Designing a minibinder against the enamine deaminase RidA

Our target is RidA from Actinomycetota, an enamine deaminase of the YjgF/YER057c/UK114 family.

Target sequence: MMEPEPRPLPPEELPPNPMLPTPHTLINPPELGPPVGFSHAVVTAPGTLVHLAGQIGSGADGRVAAAGLTDQFDLALANVVTAVRAAGAAPEHLVSLTVYTTDVPGYRVAAGELGRVYRRHLGRHYPAMALFGVTDLYDPEALVELVGLAVIPD

We start from an 81-residue minibinder: GVKEAIERIAEILADPELSDEEKRERAREVAEEIERELEEAEESEEVNQGFLIVDMAFSYIEWMPPEVAREYLLEILKEYF

Predicted complex (target, then binder):
């Protein structure tokens, strides 16, 4: 039994996550330019769709657990991985991942750092992705929300 | 460092003695090496920029024809160095 006051584990030590190759086909025609941090299209293998609810940088109590964009992005990605695995999938099964943020300028400034954070969770698996600025997210402390789709191959 | 790695990748992509597949394989090896060096380095703004540049390089190597990838890498050298 934990001590009477629950102590959250430090969130910073995510296990290394060696990515397996995706079973899906990434399509990146040269005429659309280099796809840095995303793929232009993904053709899925036959399989079962997994629809993920939006994930913010929250802890187990559902509350935002970090103040800054990068730390929230890190937690939101961890939550995407948790959800996709709970559904019987793996991170390489992600075929779409959309980023909503209230702070597009901050996202641009932090792009290198955010890319490093991304790789800790998803390696170089880049599904079809978009980033959008929004006025607000439902939780007023949330700076970023990730919406994903995966396909578990037959 | 990162600058030298990008220069080396650009040289590989321009090497007339290499097939396109050989160019891609050799260029990827250089990008992987500099990525490992960045992973071992103490975090800084310079190291974080290096990761961004390496991410771009991996994409260019993987998805662009070698001559196009080289042009994008030369723009990195101009813009960041």
């Amino acid at each position: 039994m934990m001590e009477p006051e629950p102590r959250p584990l430090p969130p910073e030590e995510l296990p290394p996550n060696p990515m397996l190759p995706t079973p899906h086909t990434l399509i990146n025609p040269p005429e659309l330019g280099p796809p840095v941090g995303f793929s232009h299209a993904v053709v899925t293998a036959p399989g079962t769709l997994v629809h993920l609810a939006g994930q913010i940088g929250s802890g187990a109590d559902g509350r935002v657990a970090a103040a800054g964009l990068t730390d929230q992005f890190d937690l939101a990605l961890a939550n995407v991985v948790t959800a996709v695995r709970a559904a019987g999938a793996a991170p390489e099964h992600l075929v779409s991942l959309t980023v909503y943020t209230t702070d597009v300028p901050g996202y641009r400034v932090a792009a290198g750092e955010l890319g490093r954070v991304y790789r800790r969770h998803l390696g170089r698996h880049y599904p079809a992705m978009a980033l959008f600025g929004v006025t607000d997210l439902y939780d007023p402390e949330a700076l970023v929300e990730l919406v994903g789709l995966a396909v578990i191959p037959d | 460092g990162v600058k030298e790695a990008i220069e080396r990748i650009a040289e590989i992509l321009a090497d007339p003695e290499l097939s396109d597949e050989e160019k891609r394989e050799r260029a990827r090896e250089v990008a992987e090496e500099i990525e490992r060096e960045l992973e071992e380095a103490e975090e800084s703004e310079e190291v974080n920029q290096g990761f961004l540049i390496v991410d771009m390089a991996f994409s260019y190597i993987e998805w662009m024809p070698p001559e196009v990838a080289r042009e994008y890498l030369l723009e990195i050298l101009k813009e960041y160095f």

The site combines a proline-rich target loop, from Pro30 to Val36, with a helix carrying Glu113, Arg116 and Arg119, followed by Arg124 and Tyr126. The binder faces it mainly with its third helix. Every structure and binding effect here is computed and would need experimental confirmation.

Our first mutant is E35Q/D55R/M64V. Binder Glu35 and Asp55 form salt bridges with target Arg119 and Arg124, while Met64 rests on the proline-rich loop. We'd expect binding far weaker than the starting design's. No reliable pose emerges, plausibly because a positive charge now faces arginines that have lost their acidic partners.

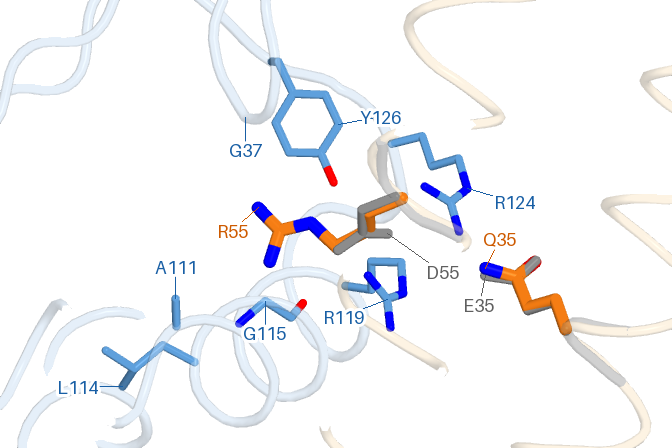
D55R and E35Q overlaid on the earlier pose near target Arg119 and Arg124, with old side chains gray, new ones orange and target residues blue. Throughout, dashed lines are the polar contacts of just the one model drawn; only those that persist from model to model count as bonds in the text.

Next, N48L/D55R/M64E replaces the same aspartate and methionine, plus Asn48, which grazes the target helix. The target is predicted to be bound far worse than by the starting design. Again there is no dependable pose, and the shared charge reversal is a suspect, though never tested alone.

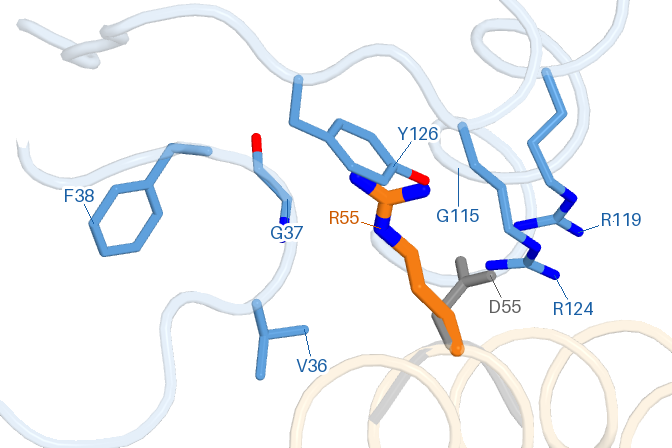
D55R overlaid on the earlier pose near target Arg119 and Arg124.

S59A changes a serine that hydrogen-bonds to the backbone of target Pro35 and touches Val36. Predicted affinity improves, making this the best design so far. Alanine packs against both residues, and binder Asn48 gains hydrogen bonds to the target backbone at Val109, Gly112 and Glu113. Perhaps a small nonpolar group lets the whole helix seat better.

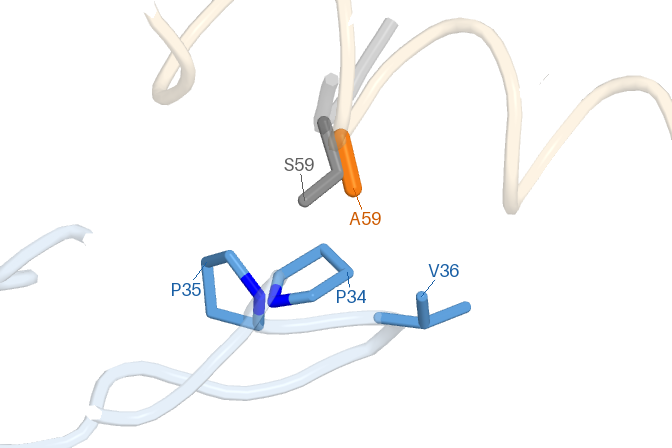
S59A beside target Pro34, Pro35 and Val36.

D55E/A59R/Y60F alters that alanine, the arginine-paired Asp55, and Tyr60, which lies on target Pro34. If tested, it should come out behind the best design so far. Binder Glu55 keeps the salt bridges, Phe60 keeps the proline, and Arg59 reaches target Phe38 and Tyr126. But binder Glu35 loses target Arg119, and Asn48 its bond to Val109, so the longer side chains may disturb the fit.

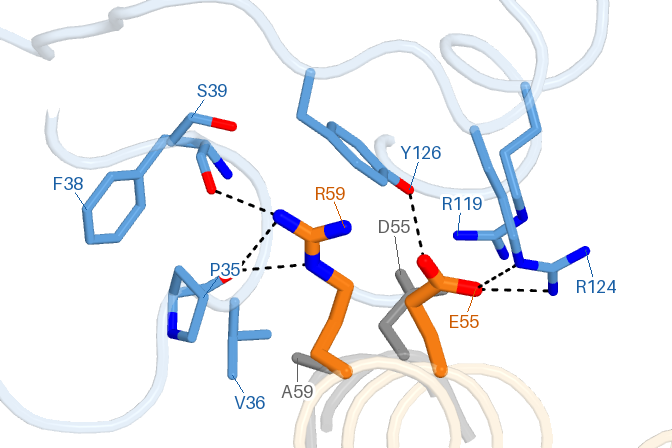
A59R and D55E near target Pro35, Arg119, Arg124 and Tyr126.

In E35D/V54S/A59M, we change Glu35, paired with the target arginines, Val54, which brushes target Arg124, and Ala59 on the loop. We'd expect much weaker binding than with S59A alone. Binder Asp35 retains the salt bridges, but Met59 trades target Val36 for Tyr126, and binder Asn48 loses its backbone bonds. Bulk at 59 is a plausible cause.

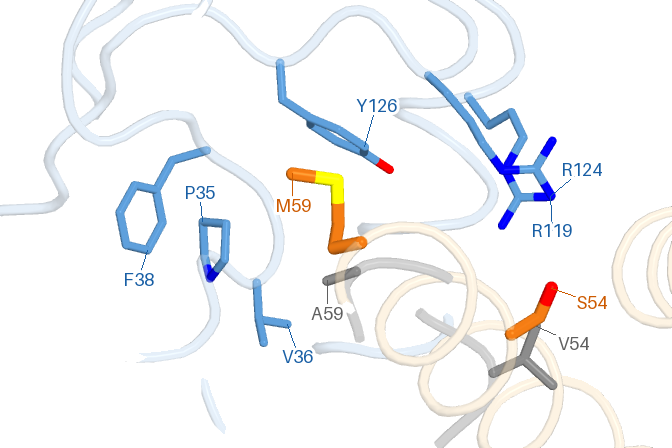
A59M and V54S near target Pro35, Arg124 and Tyr126.

Y60H replaces only the tyrosine on target Pro34. The target should be bound far worse, by prediction, than by the best design so far. The model finds no convincing pose. Aromatic rings stack well on proline, and histidine may be too small and polar here.

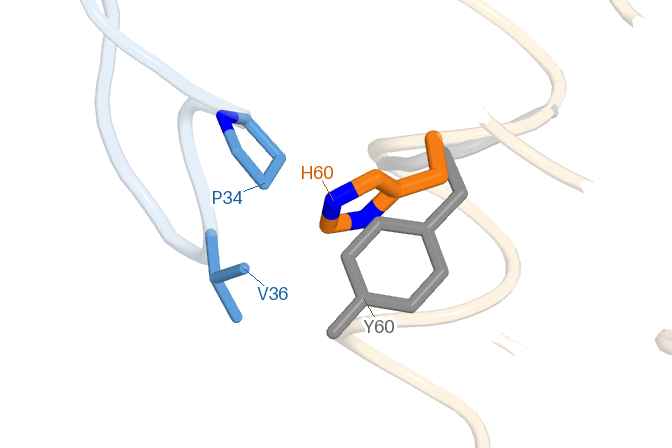
Y60H overlaid on the earlier pose by target Pro34 and Val36.

With A59Q, we swap the alanine touching target Pro35 and Val36. Predicted affinity falls far below that of the best design so far. Glutamine hydrogen-bonds to the Pro35 backbone and reaches Tyr126, but leaves Val36, and binder Asn48 loses its bonds. A local hydrogen bond apparently cannot pay for that wider disruption.

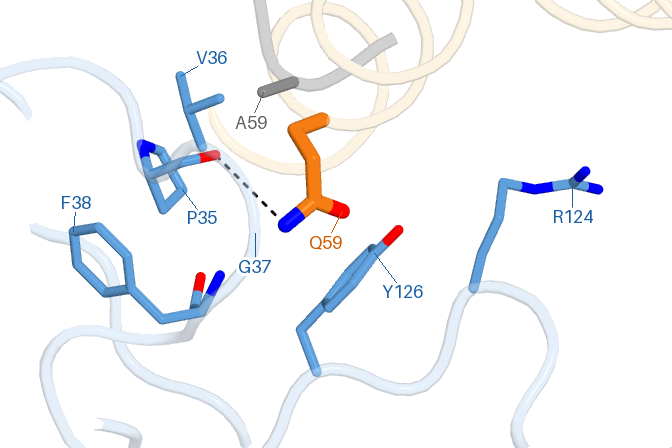
A59Q near target Pro35, Val36 and Tyr126.

F51L/A59S/M64F changes Phe51, against target Gly112 and Arg116, and the loop contacts Ala59 and Met64. We expect it to come out far behind the best design so far. Binder Leu51 keeps its partners, but Phe64 loses target Gly33, and binder Pro65 leaves target Pro30. Restoring serine probably gives back the earlier gain, and poorer loop coverage may add to the cost.

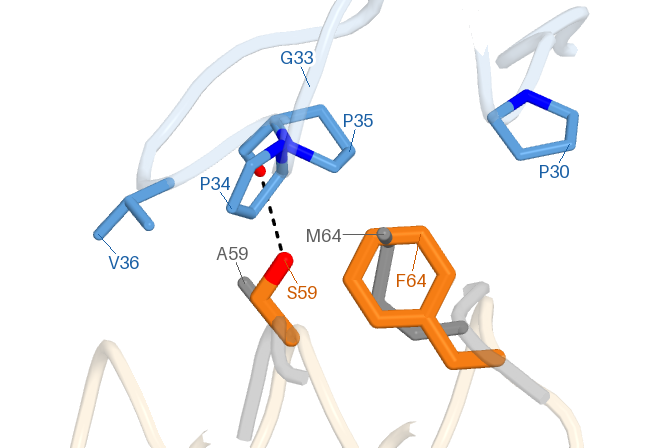
M64F and A59S along the target loop from Pro30 to Val36.

Now consider E43G/N48D/A59T. Binder Glu43 sits near the like-charged target Glu113, Asn48 holds the helix backbone, and Ala59 meets the loop. We'd expect weaker binding than with the best design so far. Binder Gly43 makes no steady contact, and Thr59 adds target Pro34. Binder Asp48 pairs with target Arg116, but approaches Glu113 and loses the backbone bonds, probably because a carboxylate cannot donate them.

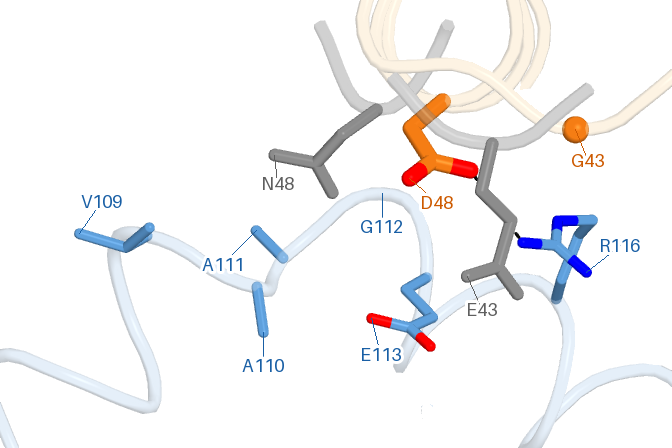
N48D and E43G near target Gly112, Glu113 and Arg116.

F51W/A59F/M64S replaces Phe51 on the target helix, and Ala59 and Met64 on its loop. The target is predicted to be bound far worse than by the best design so far. No trustworthy pose results, so crowding at 51 and 59, or lost packing at 64, remain guesses.

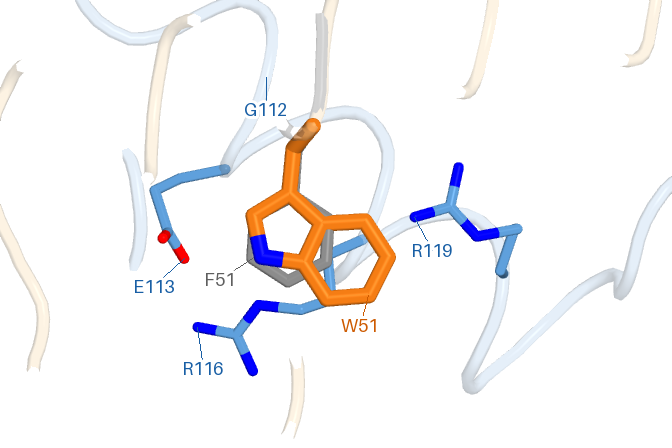
F51W near target Gly112, Arg116 and Arg119.

Y60Q returns to the tyrosine covering target Pro34. Predicted affinity is greatly diminished against the best design so far. As with histidine, no pose is credible, suggesting that this proline wants a broad, largely nonpolar ring.

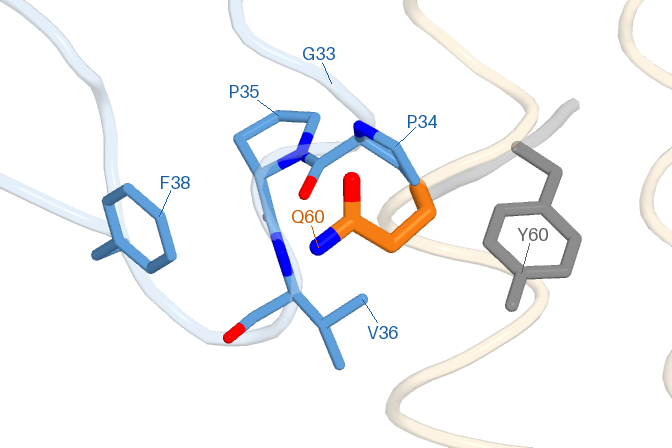
Y60Q overlaid on the earlier pose by target Pro34 and Val36.

E35K/N48K/F51W changes the acid facing the target arginines, the asparagine bonded to the helix backbone, and the phenylalanine against target Arg116. It is expected to land far behind the best design so far. The binder has no reliable placement. Lysines may be repelled by this positive surface, though the tryptophan could also contribute.

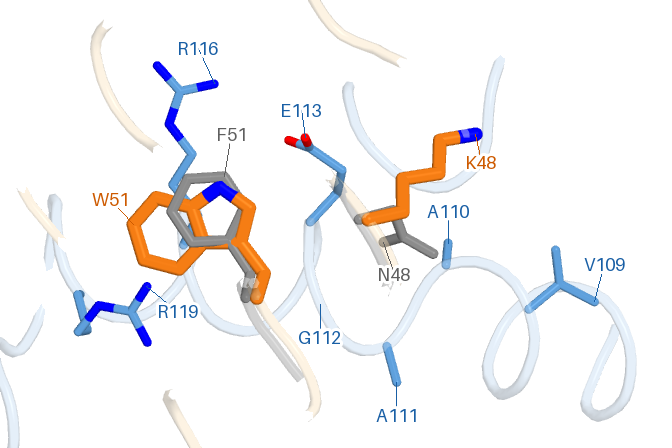
N48K and F51W overlaid on the earlier pose near target Gly112, Arg116 and Arg119.

E17S/I34L/F51Q replaces the same phenylalanine, plus Glu17 and Ile34, which make no steady target contact. We'd expect stronger binding, and this becomes the best design so far. Binder Gln51 still packs on target Gly112 and Arg116 and adds a hydrogen bond to Arg119, while binder Leu52 reaches target Ala111. An amide suits such polar surroundings, but we can't separate its effect from the other replacements.

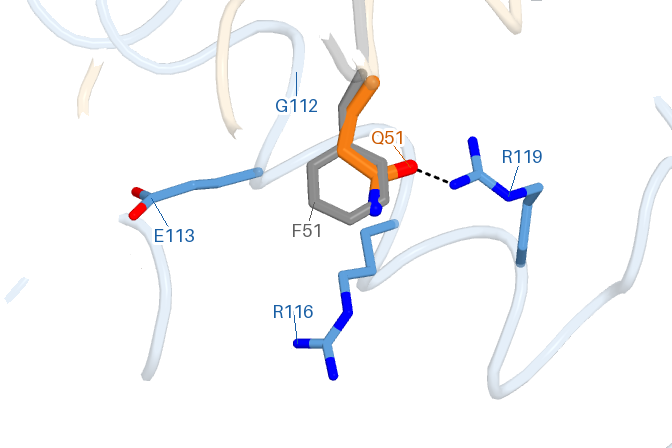
F51Q near target Gly112, Arg116 and Arg119.

E75D shortens an acid in the binder's fourth helix with no steady target contact. The target is predicted to be bound about as well as before. Aspartate makes no contact either, and we keep the glutamate.

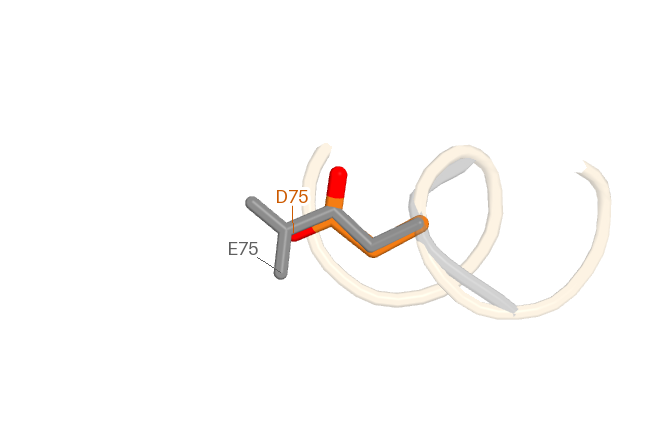
E75D, with no target residue close enough to draw.

A59L changes the alanine against target Pro35 and Val36. Predicted affinity drops far below that of the best design so far. The pose shifts, leucine only grazes residues such as target Phe38 and Tyr126, and binder Asn48 loses its bond to target Val109. Leucine is nonpolar too, so size is the likely problem.

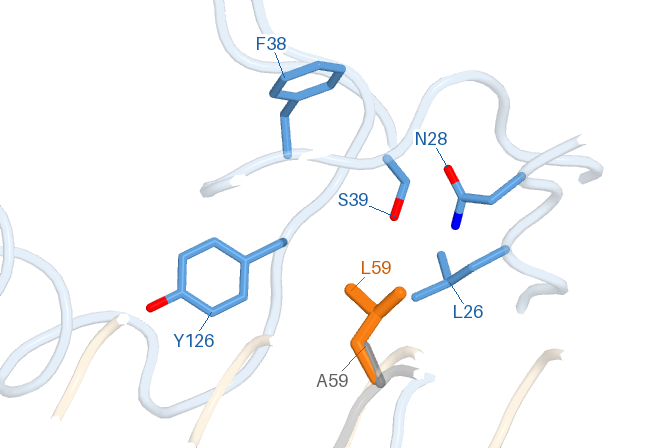
A59L near target Phe38 and Tyr126, with the old binder overlaid on the new pose.

E39D/N48H/M64V alters Glu39, now paired with target Arg116 and Arg119, the backbone-bonded Asn48, and Met64 on the loop. It should test far behind the best design so far. Binder Asp39 keeps only target Arg119, His48 merely packs on target Glu113, and Val64 touches only target Pro34. Both ends of the interface seem to loosen.

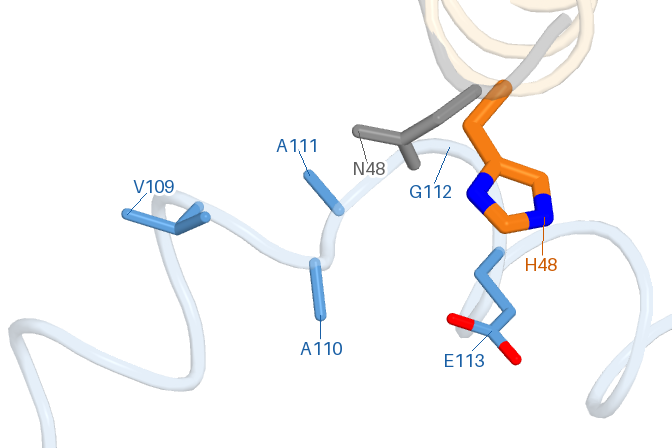
N48H near target Val109, Gly112 and Glu113.

E43P/V47A/Q49R replaces Glu43, close to target Glu113, and Val47 and Gln49, which have no steady target contacts. We'd expect stronger binding, giving a new best design so far. None of the new residues holds the target, and binder Glu39 and Leu52 even lose some contact. Relieved repulsion or a stiffer binder loop might help, but the contacts don't settle it.

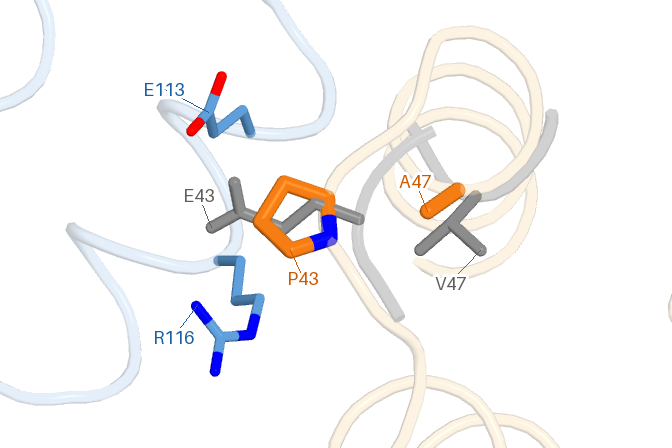
E43P and V47A near target Glu113 and Arg116.

N48D/W63Y/M64Y changes Asn48 on the helix backbone, Met64 on the loop, and Trp63, which spans target Leu26, Asn28 and Pro35. The target is predicted to be bound far worse than by the best design so far. Binder Asp48 again trades backbone bonds for target Arg116, and Tyr63 misses target Leu26. Binder Tyr64 bonds to the backbone of target Gly33, but binder Pro65 and Tyr72 leave the loop. The losses probably outweigh the new bonds.

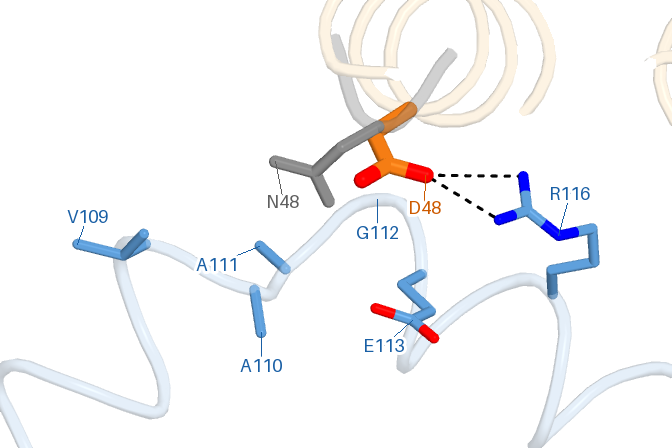
N48D near target Gly112, Glu113 and Arg116.

E35G/A59N/M64K replaces the arginine-paired Glu35 and the loop contacts Ala59 and Met64. Predicted affinity is far below that of the best design so far. No dependable pose appears, perhaps because salt bridges vanish while polar groups meet a nonpolar loop.

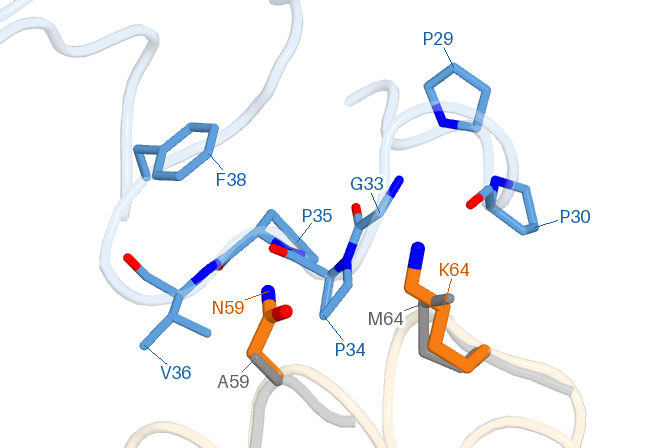
A59N and M64K overlaid on the earlier pose along target Pro30 to Val36.

The overall best design carries E17S/I34L/E43P/V47A/Q49R/F51Q/S59A. It has a confidently modelled interface and is predicted to bind far better than the start.

Its sequence is: GVKEAIERIAEILADPSLSDEEKRERAREVAEELERELEEAEPSEEANRGQLIVDMAFAYIEWMPPEVAREYLLEILKEYF

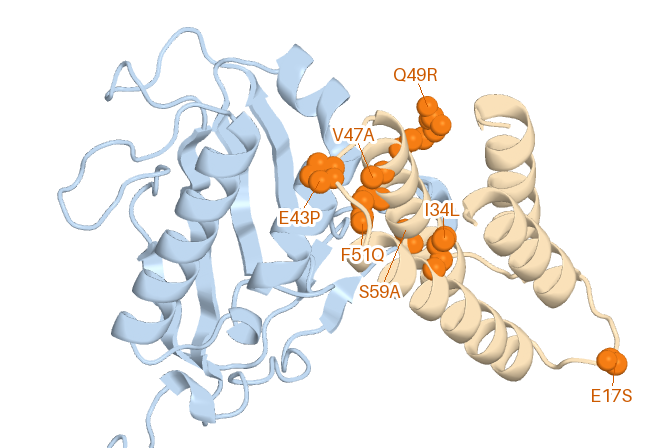
The final complex, with the target pale blue, the binder pale orange and side chains changed from the start as orange spheres.

So what does this target want? Against its proline-rich loop, the predictions favor a close, nonpolar surface, with alanine at binder position 59 and a large aromatic ring at 60, the positions best supported by single replacements. Binder Met56, Trp63, Met64, Pro65 and Tyr72 complete that surface.

Along the target helix, they favor amides: binder Asn48 bonding to the backbone, and Gln51 reaching target Arg119. Acids at binder positions 35 and 55 pair with target Arg119 and Arg124, with binder Phe58 packing on the latter. These preferences are less certain, since those positions were changed only in combination or not at all.

The predictions argue against bulk at binder position 59, smaller polar residues at 60, positive charges facing the arginines and, more tentatively, acids beside target Glu113. They favor a snug fit across both loop and helix over extra contacts gained at its expense.